The binder covers a mostly helical patch on an HTH arsR-type domain-containing protein from Methanomicrobiales. A tyrosine lies at the middle of this surface, surrounded by small and aliphatic side chains, several asparagines and a lysine.

Target sequence: MGFSGCCPADSDLENAWRNDLEREVREINSSVFDDVAEMMKIIANPLRIKILFLLEKKDHSVYELMYVLKEPQNLLSYNLGVLKKAGLLESYYRSRHKTYRLTAEQSAPLIRCLKQVLFP

Starting 65-residue minibinder: MSERLKELAAKYGVDVKDLENVVEFTVEEMGGKLSKEEIKLILSNLPVKLSEKAKDEIADAVLAQ

Here is the predicted structure of the unmutated complex.
Amino acid sequence: MGFSGCCPADSDLENAWRNDLEREVREINSSVFDDVAEMMKIIANPLRIKILFLLEKKDHSVYELMYVLKEPQNLLSYNLGVLKKAGLLESYYRSRHKTYRLTAEQSAPLIRCLKQVLFP
Amino acid sequence: MSERLKELAAKYGVDVKDLENVVEFTVEEMGGKLSKEEIKLILSNLPVKLSEKAKDEIADAVLAQ
């Protein structure tokens, strides 16, 4: 890797090698890895995965989610709240019904990737 | 979150963040109007497997918030 013995300018190559490694050190020390791990812990729940799967297809009201998932309203509302606090979904009112959708920046691409793994 | 709830989280191996989310939902979203049984249902949804005794103790402590 840096010690093949083929390097014509050892000080320049060693500096480049060190600079590349220092860049990797800085990258791996980013806090983003802890953030991703925490997001994965939030998603690692079968009910939450089902909610995210349905919302990737289209926006849903709580009543529609209750109908499909056959879960009590307060359990669903709790889990929707956890997902919303994590930034994975957001809510809005459609007519008089509280409706949920995935946030475009964080969750829709992730869920589409998961769907490809689960339903190739 | 109360000192009692922190003690119960440690005792039963419940993630403190999960328990904070349960308390926040109970107090802020539901205005303290959840029944003990509804809180126990939410606790059953947590990743840790809790005995009925653990769910009773935690639910009582959540209601005392």
């Amino acid at each position: 890797m840096g010690f093949s013995g083929c390097c014509p300018a050892d000080s320049d190559l060693e500096n480049a090698w060190r600079n590349d490694l220092e860049r990797e050190v800085r990258e791996i020390n980013s806090s983003v890895f802890d953030d991703v791990a925490e997001m994965m812990k939030i998603i690692a729940n079968p009910l939450r995965i089902k909610i995210l799967f349905l919302l990737e297809k289209k926006d849903h009201s709580v009543y529609e989610l209750m109908y499909v998932l056959k879960e009590p309203q307060n359990l669903l509302s709790y889990n929707l709240g956890v997902l919303k606090k994590a930034g994975l979904l957001e809510s809005y009112y459609r007519s008089r019904h509280k409706t949920y959708r995935l946030t475009a920046e964080q969750s829709a691409p992730l869920i589409r990737c998961l769907k490809q793994v689960l339903f190739p | 979150m109360s000192e009692r709830l922190k003690e119960l989280a440690a005792k039963y191996g419940v993630d403190v963040k999960d328990l904070e989310n349960v308390v926040e939902f109970t107090v802020e979203e539901m205005g303290g109007k959840l029944s003990k049984e509804e809180i126990k249902l939410i606790l059953s949804n947590l990743p840790v497997k809790l005995s009925e005794k653990a769910k009773d103790e935690i639910a009582d402590a959540v209601l005392a918030q």

The binder's second helix lies against target Ser77, Tyr78, Val82 and Lys85, while its third meets target Pro72, Asn74, Leu75, Tyr78 and Asn79. All structures and outcomes here are computed, and none comes from an experiment. Each trial mutates the template, meaning the best design so far, and is compared with it.

## Trial 1: Positions 17, 30, 41 and 45

K17D/M30E/L41E/N45G is predicted to diminish binding. Binder Asp17 and Glu30 form salt bridges with target Lys41 and Lys98, but Asp17 also puts a negative charge near target Glu38, the old lysine's partner. In helix 3, Glu41 loses the leucine's packing against target Leu75, and Gly45 gives up hydrogen bonds to target Asn45 and Asn79. Together, these costs seem to outweigh the new ion pairs.

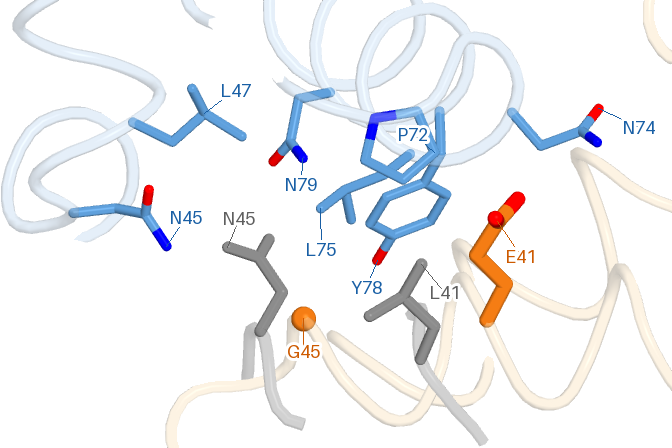
N45G and L41E, with old side chains in gray and new in orange, beside target Asn45, Pro72, Leu75 and Asn79 in blue. The close-ups each come from a single predicted structure, whose polar contacts are dashed; the description keeps to bonds found in a majority of the models.

## Trial 2: Position 24

With E24I, predicted affinity decreases. Glu24 in binder helix 2 forms a salt bridge with target Lys85, which isoleucine only grazes. The mutation probably removes a charge pair without supplying enough packing in exchange.

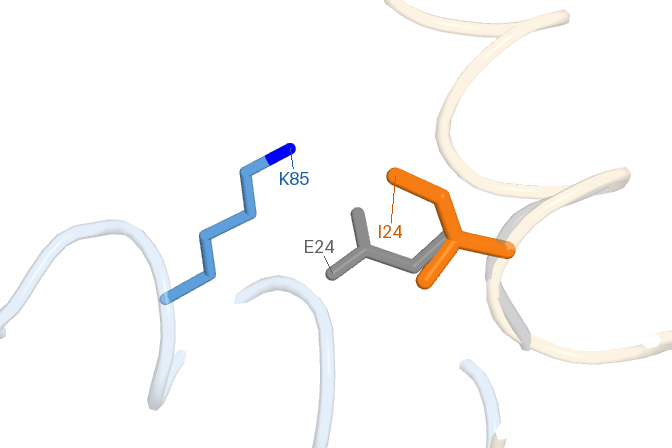
E24I beside target Lys85.

## Trial 3: Position 45

N45T, in binder helix 3, decreases predicted affinity. Threonine keeps the backbone hydrogen bond with target Asn45 and the packing against target Leu75, but loses the hydrogen bond to target Asn79, plausibly because its reach is shorter. Elsewhere, binder Ile42 gains contact with target Leu75, while binder Asp15 loses its salt bridge to target Lys41.

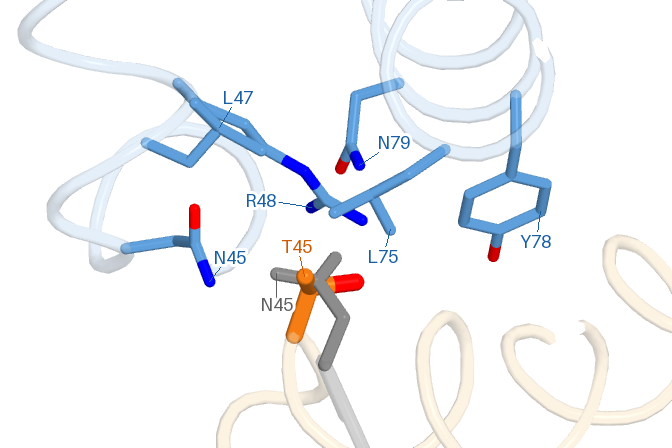
N45T among target Asn45, Leu75 and Asn79.

## Trial 4: Positions 17, 25, 34 and 46

The combination K17L/F25W/L34M/L46R is predicted to diminish binding. Binder Trp25 rests on target Ser77 and Tyr78 just as phenylalanine does, so the cost may lie elsewhere. On the binder, Leu17 cannot form the salt bridge to target Glu38, Met34 leaves target Asn74, and Arg46 hardly reaches the surface. Binder Asn21 also loses its contacts with target Tyr78 and Lys85.

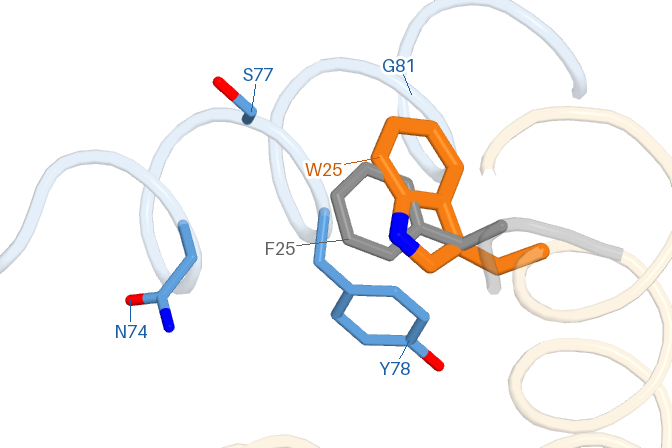
F25W with target Asn74, Ser77, Tyr78 and Gly81.

## Trial 5: Positions 25, 34, 42 and 46

For F25H/L34Y/I42M/L46M, predicted affinity decreases sharply, and the complex cannot be modelled reliably. In the template, Phe25 and Ile42 both press against target Tyr78. A more polar ring and a more flexible chain might loosen that packing, although the two loop mutations could also contribute.

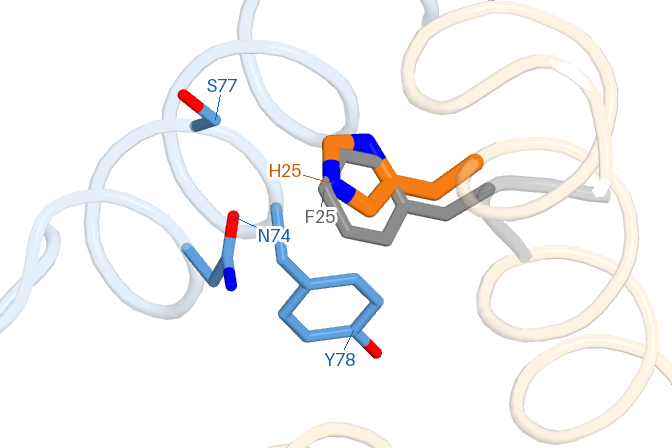
F25H near target Asn74, Ser77 and Tyr78.

## Trial 6: Positions 25, 29, 30 and 38

F25Y/E29Q/M30L/E38D is predicted to diminish binding greatly. Binder Tyr25 retains the ring's packing and adds hydrogen bonds to target Asn74, and binder Asp38 bonds to that asparagine as the glutamate does. Binder positions 29 and 30 make little contact before or after. The salt bridge from binder Asp15 to target Lys41 disappears, but the contacts do not explain so large a drop.

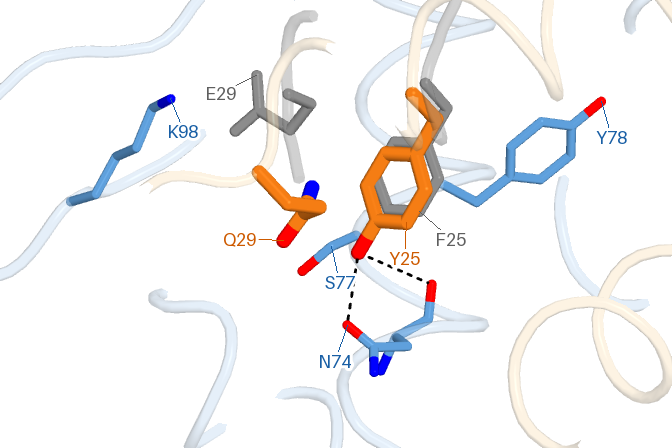
F25Y and E29Q with target Asn74, Ser77, Tyr78 and Lys98.

## Trial 7: Positions 22, 24, 25 and 30

V22I/E24W/F25W/M30Q is predicted to boost binding, and all four helix 2 mutations enter the template. Binder Trp24 trades the salt bridge with target Lys85 for packing across target Gly81, Val82 and Lys85. A broad indole suits such a spot, since glycine leaves room on the helix surface and valine and the lysine stem offer nonpolar contact.

Binder Ile22 and Trp25 keep their predecessors' packing on target Tyr78, while Gln30 makes no lasting contact. Target Asn74 loses its packing with binder Leu34 and its hydrogen bond with binder Glu38. Trp24 shows the clearest change in contacts, but the gain belongs to the set.

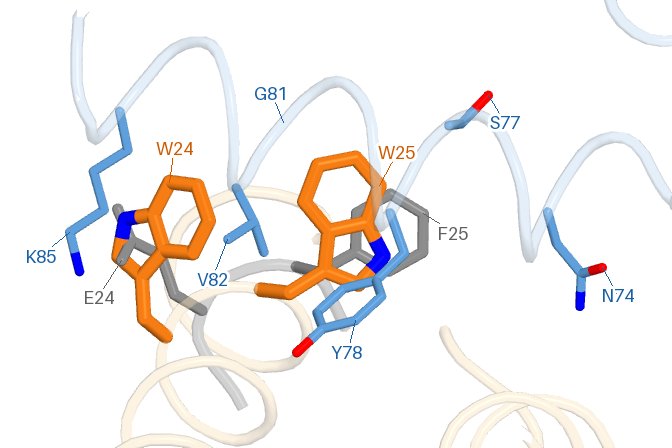
F25W and E24W beside target Ser77, Tyr78, Gly81, Val82 and Lys85.

## Trial 8: Positions 18, 21, 42 and 45

With D18V/N21S/I42F/N45D, predicted affinity decreases steeply, and no dependable binding mode emerges. The template's Asn21 and Ile42 both touch target Tyr78, and its Asn45 lies against target Leu75. Reshaping the tyrosine's neighbors while placing a charge by the leucine may spoil the fit.

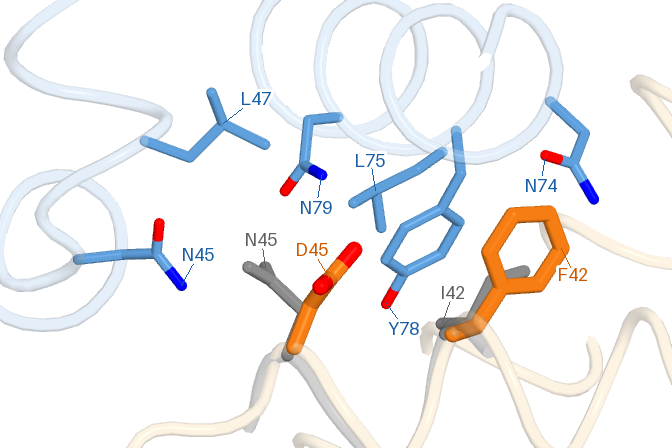
N45D and I42F laid onto the template's pose, near target Asn45, Leu75, Tyr78 and Asn79.

## Trial 9: Positions 17, 22, 41 and 42

K17Y/I22M/L41A/I42F brings a large decrease in predicted affinity and leaves the binder's placement uncertain. Alanine is probably too short to cover target Pro72 as binder Leu41 does. The two binder isoleucines against target Tyr78 also change shape at once, which could disturb the center of the interface.

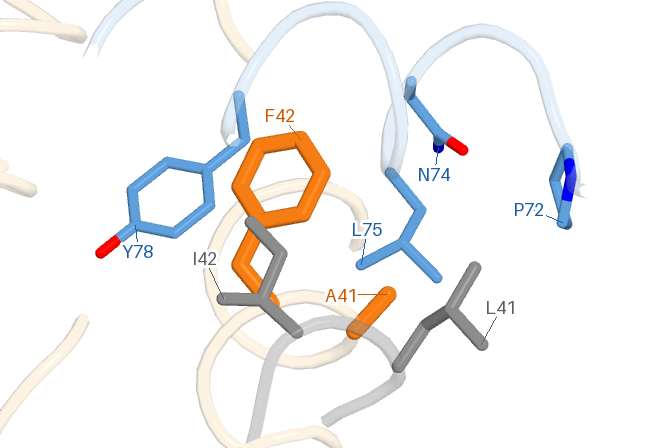
I42F and L41A with target Pro72, Leu75 and Tyr78.

## Trial 10: Positions 22, 38, 41 and 42

The set I22M/E38D/L41E/I42E is predicted to diminish binding severely, with no trustworthy pose to inspect. The template's Leu41 and Ile42 cover target Pro72, Leu75 and Tyr78. Burying two carboxylates there would likely cost them their hydration with little in return.

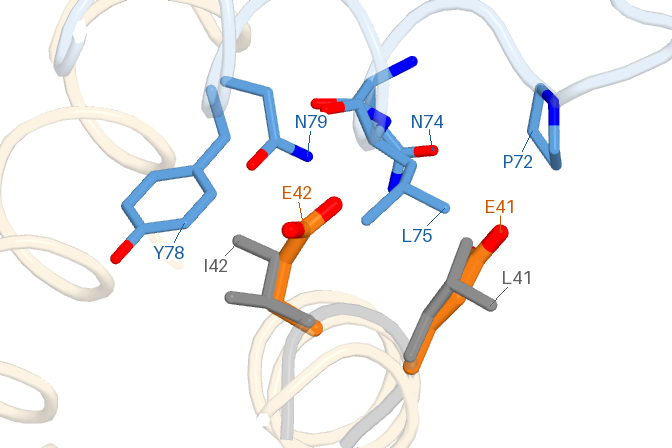
I42E and L41E overlaid on the template's pose, beside target Pro72, Leu75 and Tyr78.

## Trial 11: Position 41

With L41Q, predicted affinity increases, and the mutation joins the template. At this helix 3 position, leucine packs against target Pro72 and Leu75. Glutamine keeps the proline contact and exchanges the other for a hydrogen bond to target Asn74, which also gains a backbone hydrogen bond with binder Glu38.

Glutamine appears to match this mixed surface, offering methylene groups to the proline and a neutral amide to the asparagine. The glutamate in trial 1 also reaches the proline but makes no such hydrogen bond.

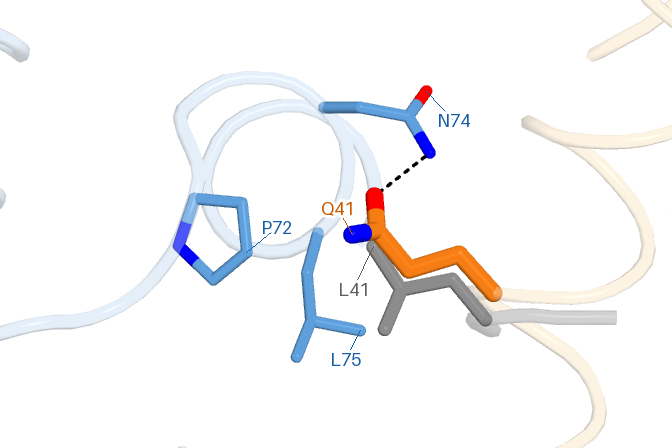
L41Q beside target Pro72, Asn74 and Leu75.

## Trial 12: Positions 18, 21, 38 and 42

D18T/N21P/E38Q/I42M greatly decreases predicted affinity, and the binder finds no convincing position. The template's Asn21 sits against target Tyr78 and Val82. Proline lacks the backbone NH that a helix needs and may distort helix 2 here, though its effect cannot be separated from the other three.

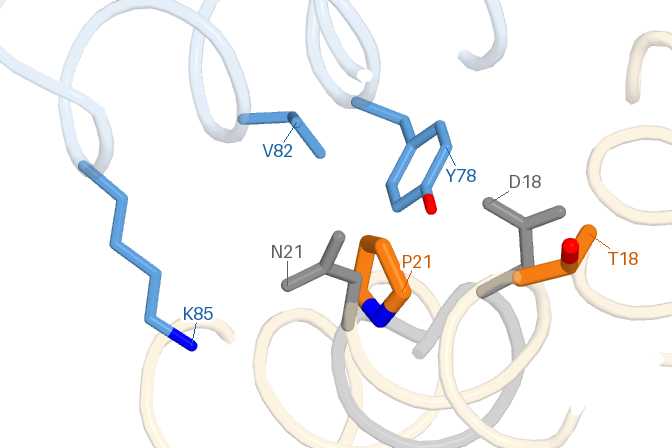
N21P and D18T placed on the template's pose, with target Tyr78, Val82 and Lys85.

## Trial 13: Positions 21, 34, 38 and 45

Together, N21G/L34K/E38Q/N45Q are predicted to diminish binding markedly. Binder Gly21 has no side chain to lay against target Tyr78 and Val82, and glycine tends to destabilize helices. Binder Gln38 still touches target Asn74 but without the backbone hydrogen bond, Gln45 stays on target Leu75, and Lys34 makes no stable contact. Binder Gln41 also leaves target Pro72, suggesting that both helices sit less snugly.

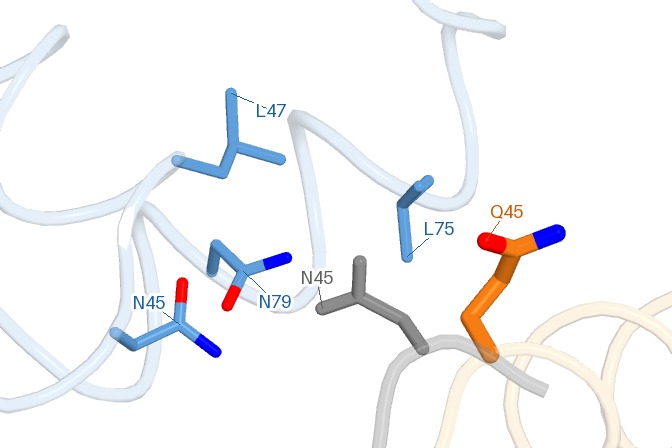
N45Q among target Asn45, Leu47, Leu75 and Asn79.

## Trial 14: Positions 21, 22, 38 and 42

After N21D/I22K/E38M/I42V, predicted affinity decreases sharply, and the modelled complex is unreliable. Three of the replaced binder residues pack against target Tyr78. Two become charged and the third shrinks, which plausibly leaves the ring poorly covered.

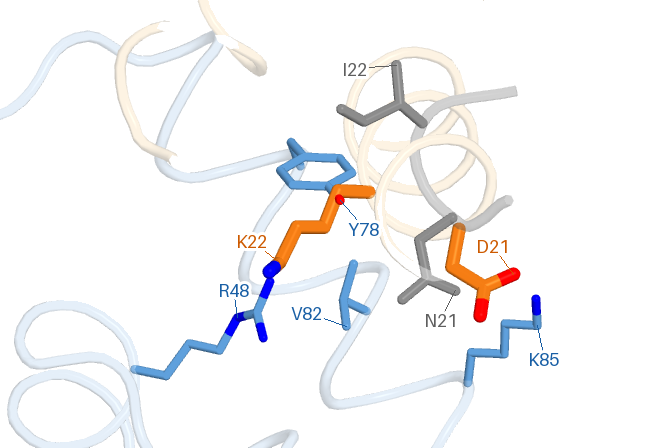
N21D and I22K laid onto the template's pose, near target Tyr78, Val82 and Lys85.

## Trial 15: Positions 21, 22, 24 and 25

N21D/I22V/W24E/W25H is predicted to diminish binding substantially. Binder Asp21 and Glu24 both form salt bridges with target Lys85, His25 hydrogen-bonds to target Asn74, and Val22 still meets target Tyr78. However, binder position 24 loses its broad packing, and neither replacement for tryptophan covers target Gly81. The new polar contacts seem a poor substitute for that surface.

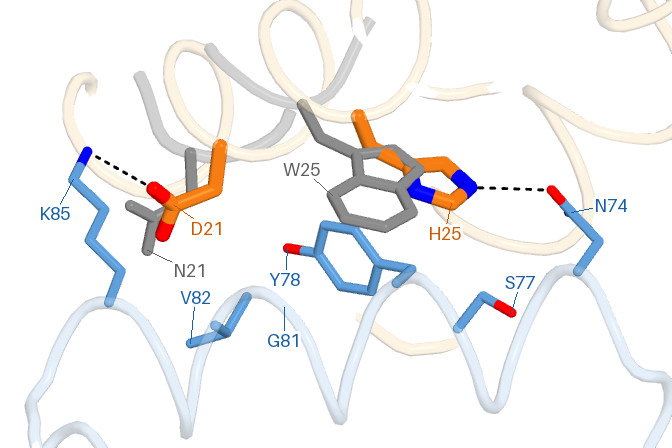
W25H and N21D with target Asn74, Tyr78, Gly81 and Lys85.

## Trial 16: Position 34

L34I causes a large decrease in predicted affinity. In the template, this loop leucine only brushes target Asn74, and isoleucine makes no persistent contact. Binder Trp25 gains hydrogen bonds to target Ser77 and loses its packing on target Gly81. These changes hardly account for the size of the effect, so perhaps β-branching alters how the loop positions the helices.

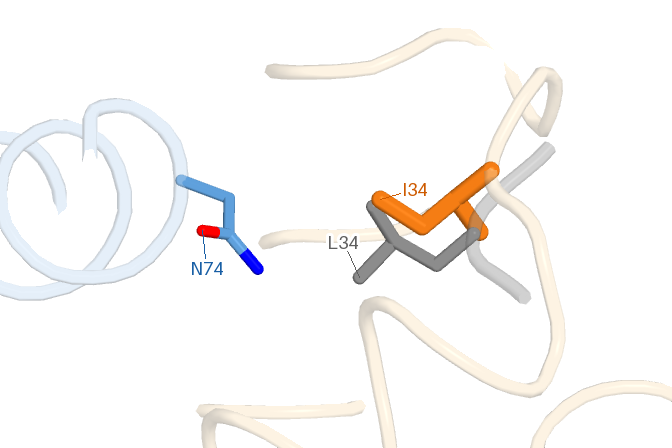
L34I near target Asn74.

## Trial 17: Positions 34, 38, 41 and 42

With L34K/E38D/Q41N/I42F, predicted affinity decreases steeply, and the binding geometry is unresolved. The template's Glu38 and Gln41 both engage target Asn74, and each is shortened by one methylene. They may no longer reach as well, while binder Phe42 may crowd target Tyr78.

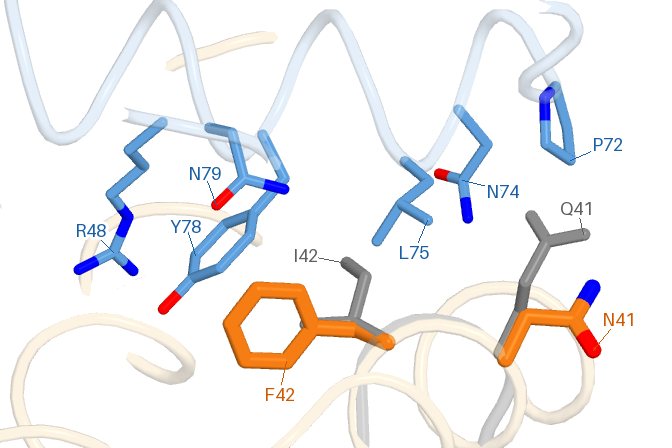
I42F and Q41N overlaid on the template's pose, beside target Pro72, Asn74 and Tyr78.

## Trial 18: Positions 18, 22, 38 and 42

D18G/I22M/E38F/I42L is predicted to diminish binding greatly and yields no credible pose. Binder positions 22 and 42 stay hydrophobic, but their new shapes may fit target Tyr78 less well. A glycine in helix 2 and a bulky ring facing target Asn74 are other possible causes.

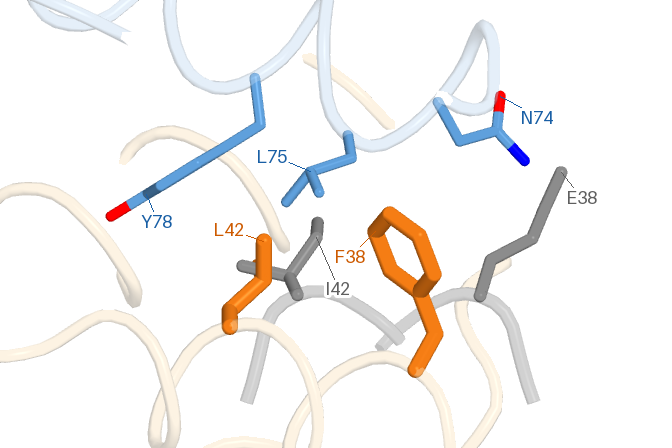
E38F and I42L placed on the template's pose, with target Asn74, Leu75 and Tyr78.

## The resulting design

The best design is the one from trial 11, carrying V22I/E24W/F25W/M30Q/L41Q. It has higher predicted affinity than the start and a confidently modelled interface.

Final sequence: MSERLKELAAKYGVDVKDLENIVWWTVEEQGGKLSKEEIKQILSNLPVKLSEKAKDEIADAVLAQ

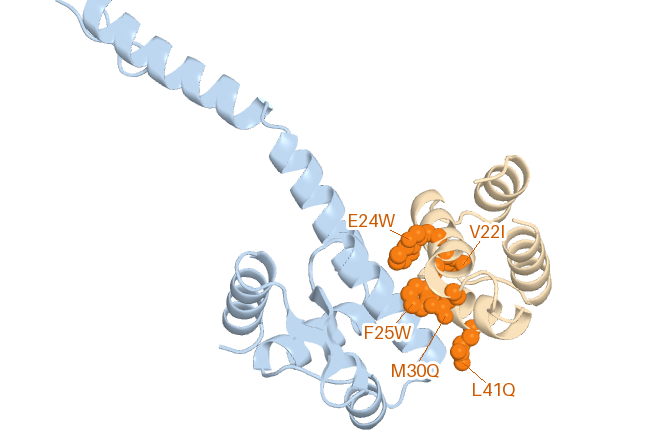
The final complex, with the target in pale blue, the binder in pale orange and the side chains that differ from the start as orange spheres.

## What this target wants

The predictions favor broad packing along the target helix. Binder Asn21, Ile22, Trp25 and Ile42 surround target Tyr78, while binder Trp24 covers target Gly81, Val82 and Lys85. That suggests large aromatics at binder positions 24 and 25, branched aliphatics at 22 and 42, and a compact amide at 21. Toward target Pro72, Asn74 and Leu75, they favor polar side chains that can also pack, namely binder Glu38, Gln41 and Asn45. Of the gains, only L41Q is isolated by a single mutation.

The predictions disfavor E24I, N45T and especially L34I, each tested alone, as well as sets that put glycine or proline into helix 2 or exchange the tryptophans for smaller polar residues. Binder Ile42 looks safest left as it is. It is never mutated alone, but every variant that replaces it lacks a reliable pose, and every variant that keeps it has one.